Antibody Fv substitutions against a Microthrixaceae IPT/TIG domain-containing protein

Target sequence: MLLSNVPSSVLHQADHRHGSSDLAPIGQAAPQSRHGSFRVVLGDGFARDTVVVRYGGVELARRCGVSTRPDGNAGVIVAEVPVGAADHHLTIEVVGRLMSGSMQLSPPTAGEVTVKANLDRLNLHLTLV

Starting Fv: VH: QVQLQESGPGLVKPSETLSLTCTVSGFSISRFGWHWVRQAPGKGLEWLGVIYNAGTPYYNTPFTSRLTISVDTSKNQFSLKLSSVTAADTAVYYCARSYRNYLDHWGQGTLVTVSS VL: EIVLTQSPDFQSVTPKEKVTITCRASQSIDDELHWYQQKPDQSPKLLIKHATTLESGIPSRFSGSGSGTDFTLTINSLEAEDAATYYCQQSDGLTYTFGQGTKLEIK

Computed backbone of the complex, before any changes:
């Protein structure tokens, strides 16, 4: 648990103390420093939006300037899940529109769960993929 | 420790269906993304499609009418079926796992030849 | 559809020299660009993830740079075992694309 004052999103990309590989898991229980990740695929409806990913009330990642391109993709946010989240709600917020969507998802232990987010005029829709 | 292994017939007749299975060990198939990639002899890698946790497949556009990717969680396997094959479908077929958008584990590949 | 164009298609290189390979995306893909090495008769192997992050176990002579549309793989002091074909791959969305490949040979 020696996290520095470095923003979490930077640590997700630069790290992994063990995220760089599972080179030698044989006969060894992996430390519980990683719960896995959510992969949030941003689809339709975004136009220069700020998108925030939270789990258990904690901001895991944020991306500014999100716009849906002609092919229907607006990018992908990979959010590493912290150990001991207060609750099991994944929340995606579109800050400037005061809109959000939420799903109850167990921590993706030692793995990855992919969620697609599509924005229309009224709602942010989350789909488990 | 994750291992992926392709299996299936190495020879398929034109107009028939190419069918392959990838057996996964070391992790539950209900996590991660599970992909098929092929490589025609002397050519580059061609991404075919993926299946995720909810069992919904996503395909490369040229293959949407011919390609089926499915999962059998009880056997920890995922499969590929490509219908109406021609000689152009002759390739080494790889299964692969995605994690955080990159393909971190690959099977050894299996050559499938489409010939009369 | 996102097209990835690699350059060059082929390069013959003297050992110990620096090699650069480029990959250009047809639209911005932020850092969702990954590099693979494939030796003859082998499966591809991940080298660089998210444009710049070296995969564990990959020699430090390999590095990646770029974001948006222009990406570069660099091999700082080429070794004989680096003779291979190199591919970039994008993951901006649910579907993926590979570049056409760059073959490196050793003189």
């Amino acid at each position: 648990m020696l996290l520095s004052n470095v923003p979490s999103s930077v640590l997700h990309q630069a790290d992994h103390r063990h995220g760089s590989s599972d080179l030698a898991p044989i006969g060894q229980a992996a430390p519980q420093s990683r719960h896995g990740s959510f992969r949030v695929v941003l689809g339709d409806g975004f136009a220069r939006d700020t998108v925030v990913v939270r789990y258990g009330g904690v901001e895991l990642a944020r991306r500014c300037g999100v716009s849906t391109r002609p092919d229907g993709n607006a990018g992908v946010i990979v959010a590493e899940v912290p150990v001991g989240a207060a609750d099991h709600h994944l929340t995606i917020e579109v800050v400037g529109r005061l809109m959000s969507g939420s799903m109850q998802l167990s921590p993706p232990t030692a793995g990855e769960v992919t969620v697609k987010a599509n924005l229309d005029r009224l709602n942010l829709h989350l789909t488990l993929v | 420790q994750v291992q992926l292994q392709e299996s299936g017939p190495g020879l398929v007749k034109p107009s028939e269906t190419l069918s392959l299975t990838c057996t996964v060990s070391g992790f539950s198939i209900s996590r991660f993304g599970w992909h098929w990639v092929r490589q025609a002899p002397g050519k580059g890698l061609e991404w075919l499609g993926v299946i995720y946790n909810a069992g919904t497949p996503y395909y490369n556009t040229p293959f949407t009418s011919r390609l089926t990717i499915s999962v059998d969680t009880s056997k920890n396997q995922f499969s590929l079926k490509l219908s109406s094959v021609t000689a152009a479908d002759t390739a080494v077929y790889y299964c692969a796992r995605s994690y955080r958008n990159y393909l971190d584990h690959w099977g050894q590949g299996t050559l499938v030849t489409v010939s009369s | 559809e996102i097209v990835l164009t690699q350059s060059p298609d082929f390069q013959s290189v003297t050992p110990k020299e620096k090699v650069t390979i480029t990959c250009r995306a047809s639209q911005s893909i932020d850092d969702e660009l990954h590099w693979y090495q494939q030796k003859p008769d082998q499966s591809p192997k991940l080298l660089i993830k998210h444009a710049t992050t070296l995969e564990s176990g990959i020699p430090s002579r390999f590095s990646g740079s770029g974001s948006g549309t222009d990406f570069t793989l660099t091999i700082n002091s080429l070794e004989a075992e680096d003779a291979a074909t190199y591919y970039c791959q994008q993951s901006d969305g649910l579907t993926y694309t590979f570049g056409q490949g760059t073959k490196l040979e050793i003189k």

The site on this IPT/TIG domain-containing protein combined strands and loops. VH lay against target residues Thr109 to Glu112 and the C-terminal Leu128 and Val129, and also reached Arg39 and Val78. VL formed salt bridges with Arg63 and Arg69 and rested against Val41 and Lys116.

Binder residues are marked VH or VL, and all others belong to the target. Numbering is sequential along each chain. All complexes were modelled, so the binding outcomes are predictions rather than measurements.

Trial 1. VH Phe27 to Arg with VH Tyr58 to Arg was predicted to weaken binding greatly. VH Tyr58 had lain against Val129, while VH Phe27 only grazed Ala110. No reliable pose emerged. Replacing an aromatic ring with a charge beside a valine may have been costly, but neither substitution was tested alone.

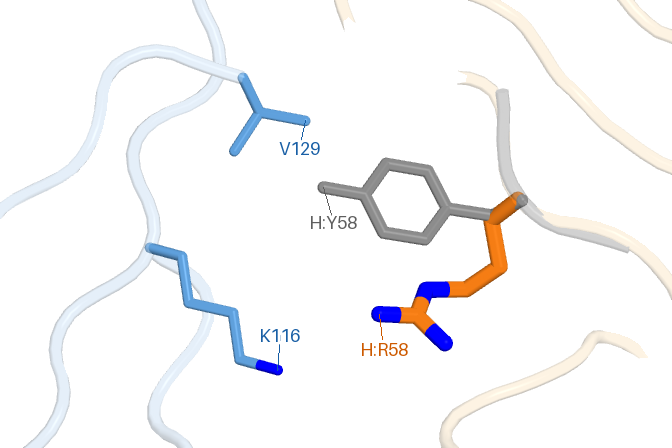
VH Tyr58 to Arg on the earlier pose, with the old side chain gray, the new one orange, and target Lys116 and Val129 blue. Dashes in these pictures mark polar contacts in a single prediction; a bond that most other predictions lack is treated as absent in the text.

Trial 2. VH Arg100 to Lys improved the modelled interface and became part of the working design. The backbone hydrogen bond to Glu112 stayed, while packing against Val78 gave way to a salt bridge with Glu80. That charge pair was the likeliest source of the gain.

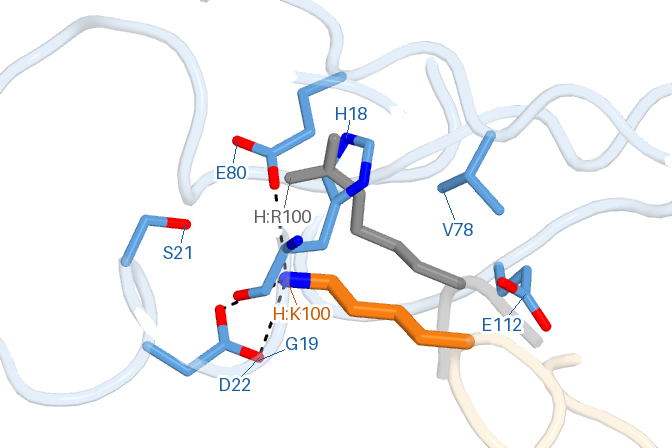
VH Arg100 to Lys, with target Val78, Glu80 and Glu112.

Trial 3. VH Phe32 to Arg with VL Glu32 to Phe underperformed badly in silico. VH Phe32 had covered Gly111 and Glu112 and shared a backbone hydrogen bond with Glu112, whereas VL Glu32 only brushed Val76. The variant could not be placed with confidence, and either the lost ring or the lost acid could have been responsible.

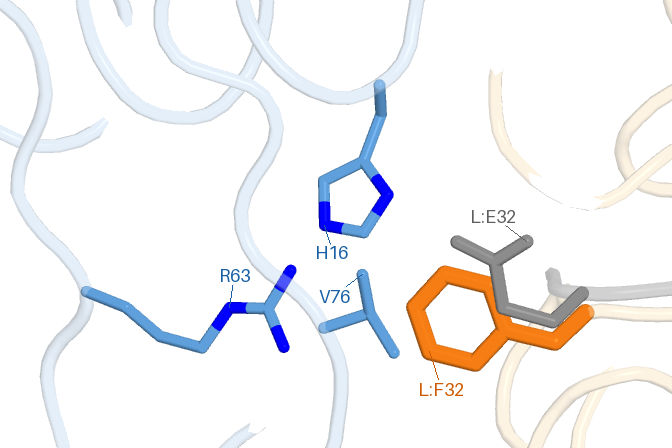
VL Glu32 to Phe on the earlier pose, with target Arg63 and Val76.

Trial 4. With VL Leu94 to Val, the Fv was predicted to bind far more weakly. The leucine had contacted Val41 and Lys116, and the variant had no dependable pose. Valine is also hydrophobic, but it is shorter and branches nearer the backbone, so it probably could not fill the same space.

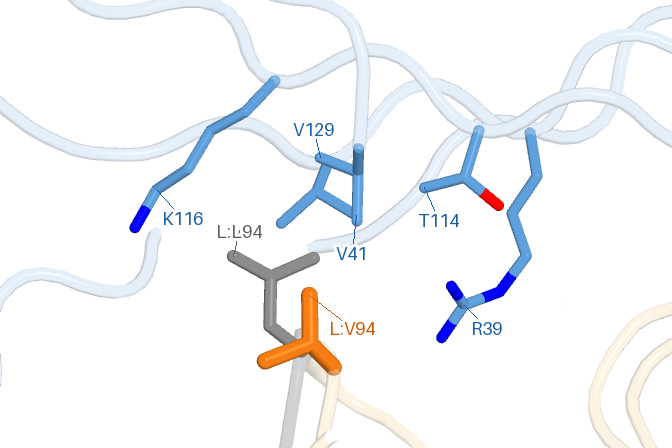
VL Leu94 to Val, with target Val41 and Lys116.

Trial 5. VH Lys100 to Asn was predicted to weaken binding. The backbone hydrogen bond to Glu112 survived, but the short, neutral amide lost the salt bridge to Glu80. This supported the value of a positive charge there.

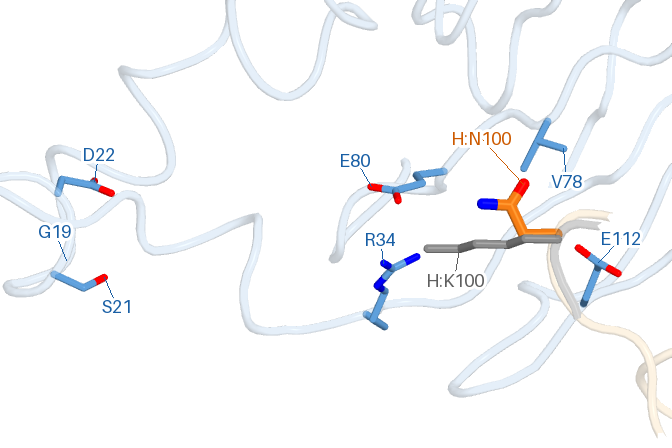
VH Lys100 to Asn, with target Glu80 and Glu112.

Trial 6. After VH Ala54 to Phe, the modelled interface deteriorated. Both residues contacted Leu128 and Val129 and made a backbone hydrogen bond to Val129, so the ring gained no new partner. Elsewhere, a backbone bond with Glu112 moved from VH Phe32 to VH Arg31, suggesting that the bulk had nudged the neighbouring loop.

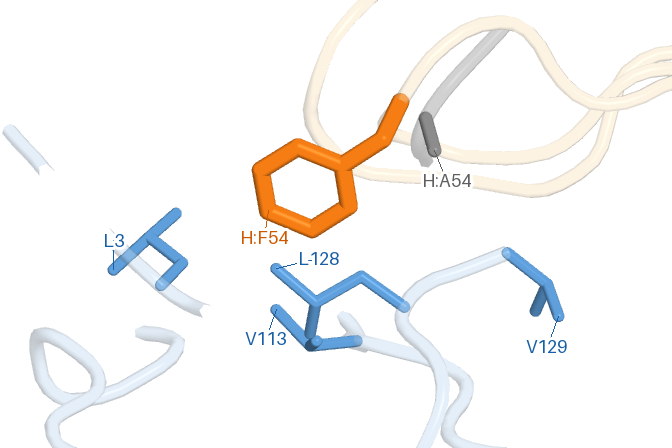
VH Ala54 to Phe, with target Leu128 and Val129.

Trial 7. VH Asn101 to Gly was predicted to strengthen binding greatly, and was carried forward. The asparagine had pressed against Arg39 and hydrogen-bonded to it, while glycine hardly reached it. However, the VL Ser91 backbone now bonded to Arg39, VL Gln27 contacted Arg69, and VL Asp30 paired with Arg17. Removing the side chain may have let Arg39 settle against VL.

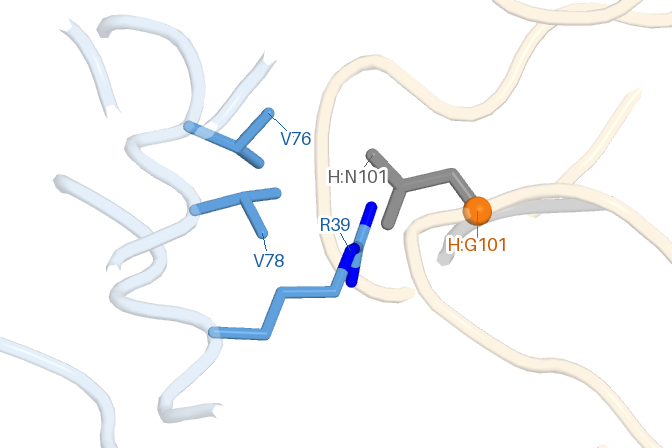
VH Asn101 to Gly, with target Arg39, Val76 and Val78.

Trial 8. VH Ala54 to Gly with VH Gly101 to Asp underperformed by a wide margin in silico, yielding no trustworthy pose. The first substitution removed the methyl beside Leu128 and Val129. The second put a side chain back near Arg39, where crowding might have outweighed charge attraction. Their effects could not be separated.

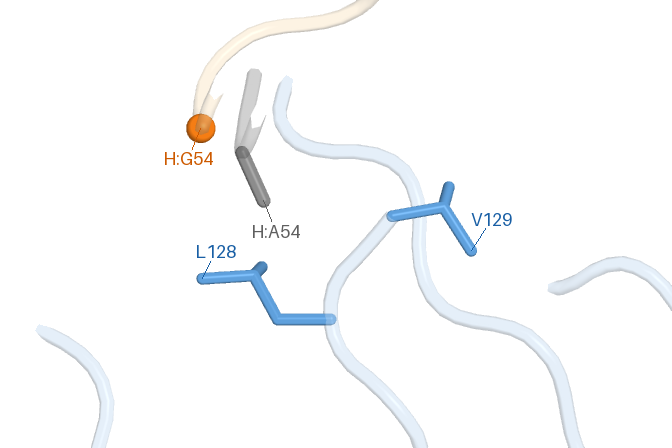
VH Ala54 to Gly on the earlier pose, with target Leu128 and Val129.

Trial 9. VL Ser91 to Ala left predicted binding about the same and was not kept. The hydrogen bond to Arg39 came from the backbone and persisted, which probably made the hydroxyl dispensable. The salt bridge from VL Asp30 to Arg17 disappeared without evident cost.

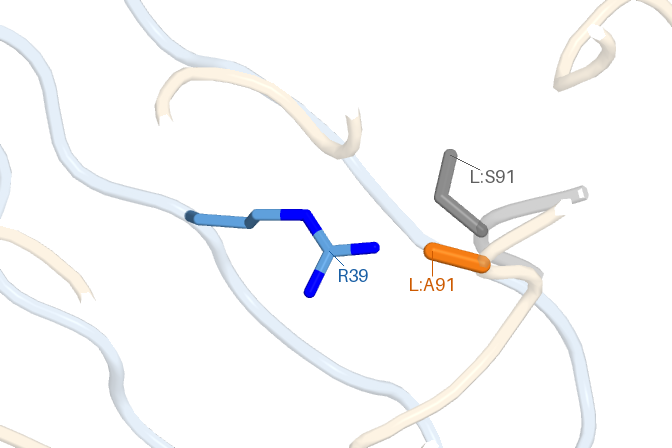
VL Ser91 to Ala, with target Arg39.

Trial 10. With VH Phe32 to His and VL Ser91 to Phe, the modelled interface deteriorated sharply, and the pose became uncertain. Histidine offered a smaller, more polar ring to Gly111, while phenylalanine may have crowded the backbone contact with Arg39. Either could explain the loss.

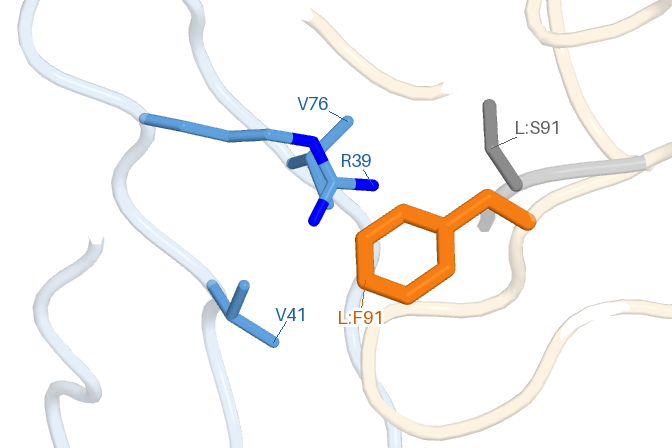
VL Ser91 to Phe on the earlier pose, with target Arg39, Val41 and Val76.

Trial 11. VH Tyr99 to Phe made little difference in silico, and the working design kept tyrosine. Both rings lay against Glu112, so the hydroxyl appeared to add little.

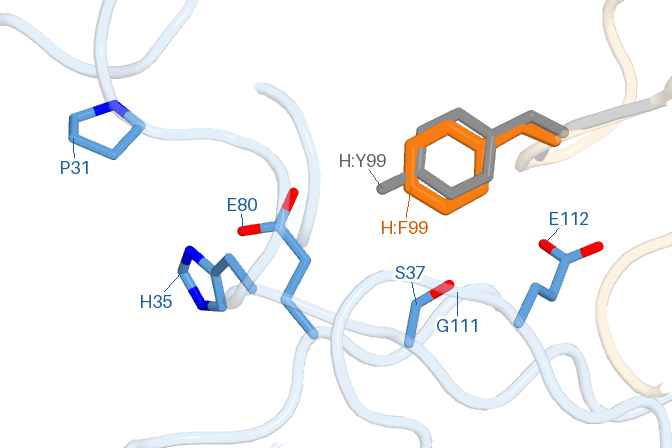
VH Tyr99 to Phe, with target Gly111 and Glu112.

Trial 12. VH Lys100 to Arg was predicted to bind about as tightly, and lysine stayed. Unlike in the starting design, arginine now formed the Glu80 salt bridge, along with the Val78 and Glu112 contacts. With VH Gly101 next door, either positive side chain apparently served.

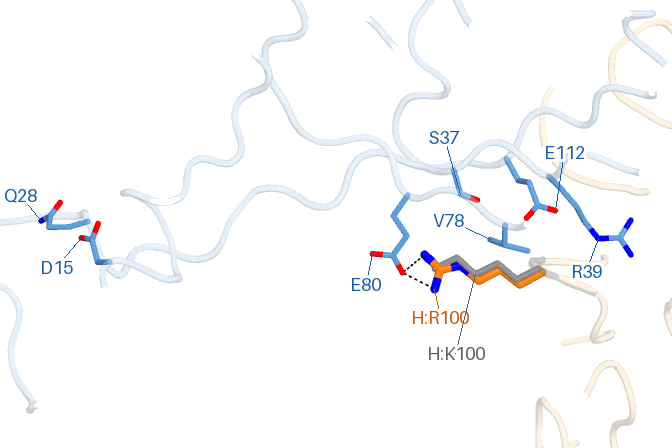
VH Lys100 to Arg, with target Val78, Glu80 and Glu112.

Trial 13. VH Tyr52 to Phe underperformed the working design in silico. Packing against Thr114 and Val129 persisted, so the direct contacts did not explain the result. Arg39 lost a hydrogen bond to the VL Gly93 backbone and gained a salt bridge with VL Glu32. The hydroxyl may have helped to position that arginine.

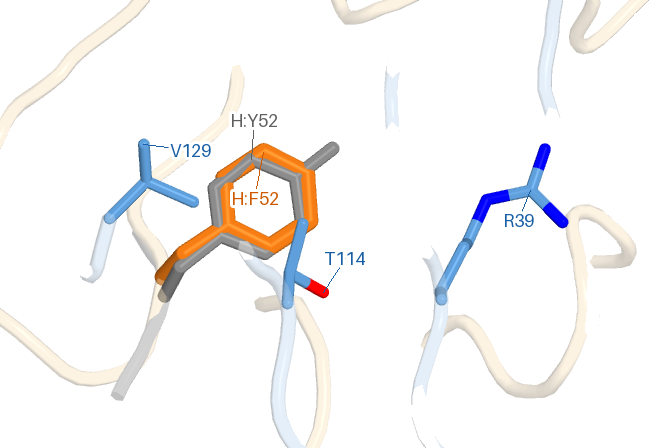
VH Tyr52 to Phe, with target Arg39, Thr114 and Val129.

Trial 14. VH Ile29 to Val with VH Tyr102 to Leu was predicted to strengthen binding, and both were kept. Neither position had a steady target contact before or after. Elsewhere, VH Arg31 gained a hydrogen bond to the Thr109 backbone, VH Phe32 settled against Glu112, and VL Glu32 paired with Arg39, while VL Asp30 lost Arg17. An indirect effect on loop shape was plausible, though neither substitution could be credited alone.

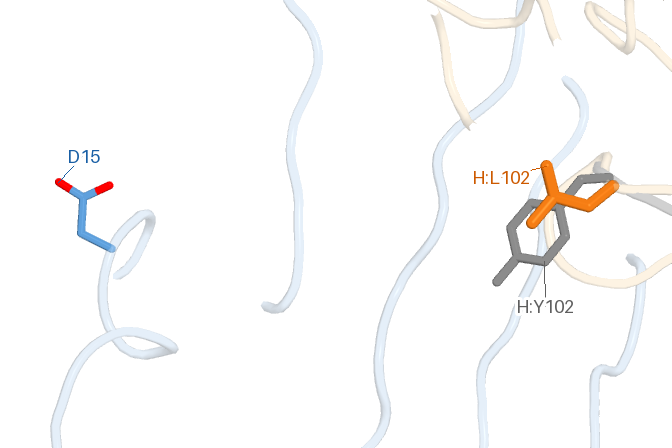
VH Tyr102 to Leu, with target Asp15.

The best design came from trial 14 and far outperformed the start in silico. Its substitutions were VH Ile29 to Val, VH Arg100 to Lys, VH Asn101 to Gly and VH Tyr102 to Leu.

Final Fv: VH: QVQLQESGPGLVKPSETLSLTCTVSGFSVSRFGWHWVRQAPGKGLEWLGVIYNAGTPYYNTPFTSRLTISVDTSKNQFSLKLSSVTAADTAVYYCARSYKGLLDHWGQGTLVTVSS VL: EIVLTQSPDFQSVTPKEKVTITCRASQSIDDELHWYQQKPDQSPKLLIKHATTLESGIPSRFSGSGSGTDFTLTINSLEAEDAATYYCQQSDGLTYTFGQGTKLEIK

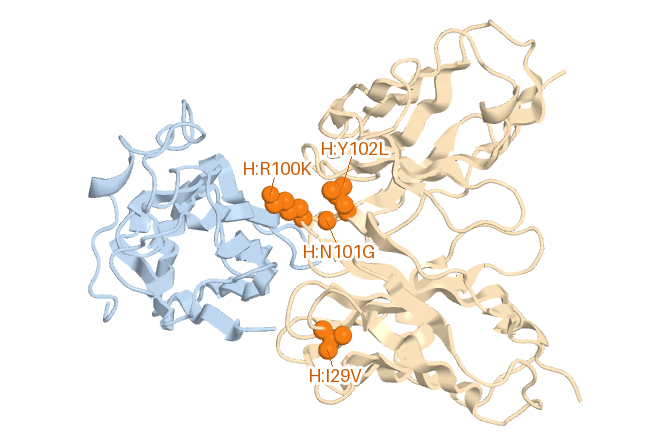
The final complex, with the target pale blue, the binder pale orange and the side chains that differ from the start as orange spheres.

For this target, the predictions favored a long positive side chain at VH 100 to reach Glu80, glycine at VH 101 beside Arg39, and leucine at VL 94 against Val41 and Lys116. Around Val129, they preferred tyrosine at VH 52 and alanine at VH 54 over phenylalanine at either. The final interface also used aromatic rings at VH 32, 58 and 99, and acids at VL 30, 32 and 92 facing Arg63, Arg39 and Arg69, respectively. The hydroxyls of VH Tyr99 and VL Ser91 appeared optional.

The predictions argued against shortening VL Leu94, removing the charge at VH 100 or adding a large ring at VH 54. Replacing VH Phe32 or VH Tyr58, or putting bulk at VL 91, also looked risky, although that evidence came only from paired substitutions.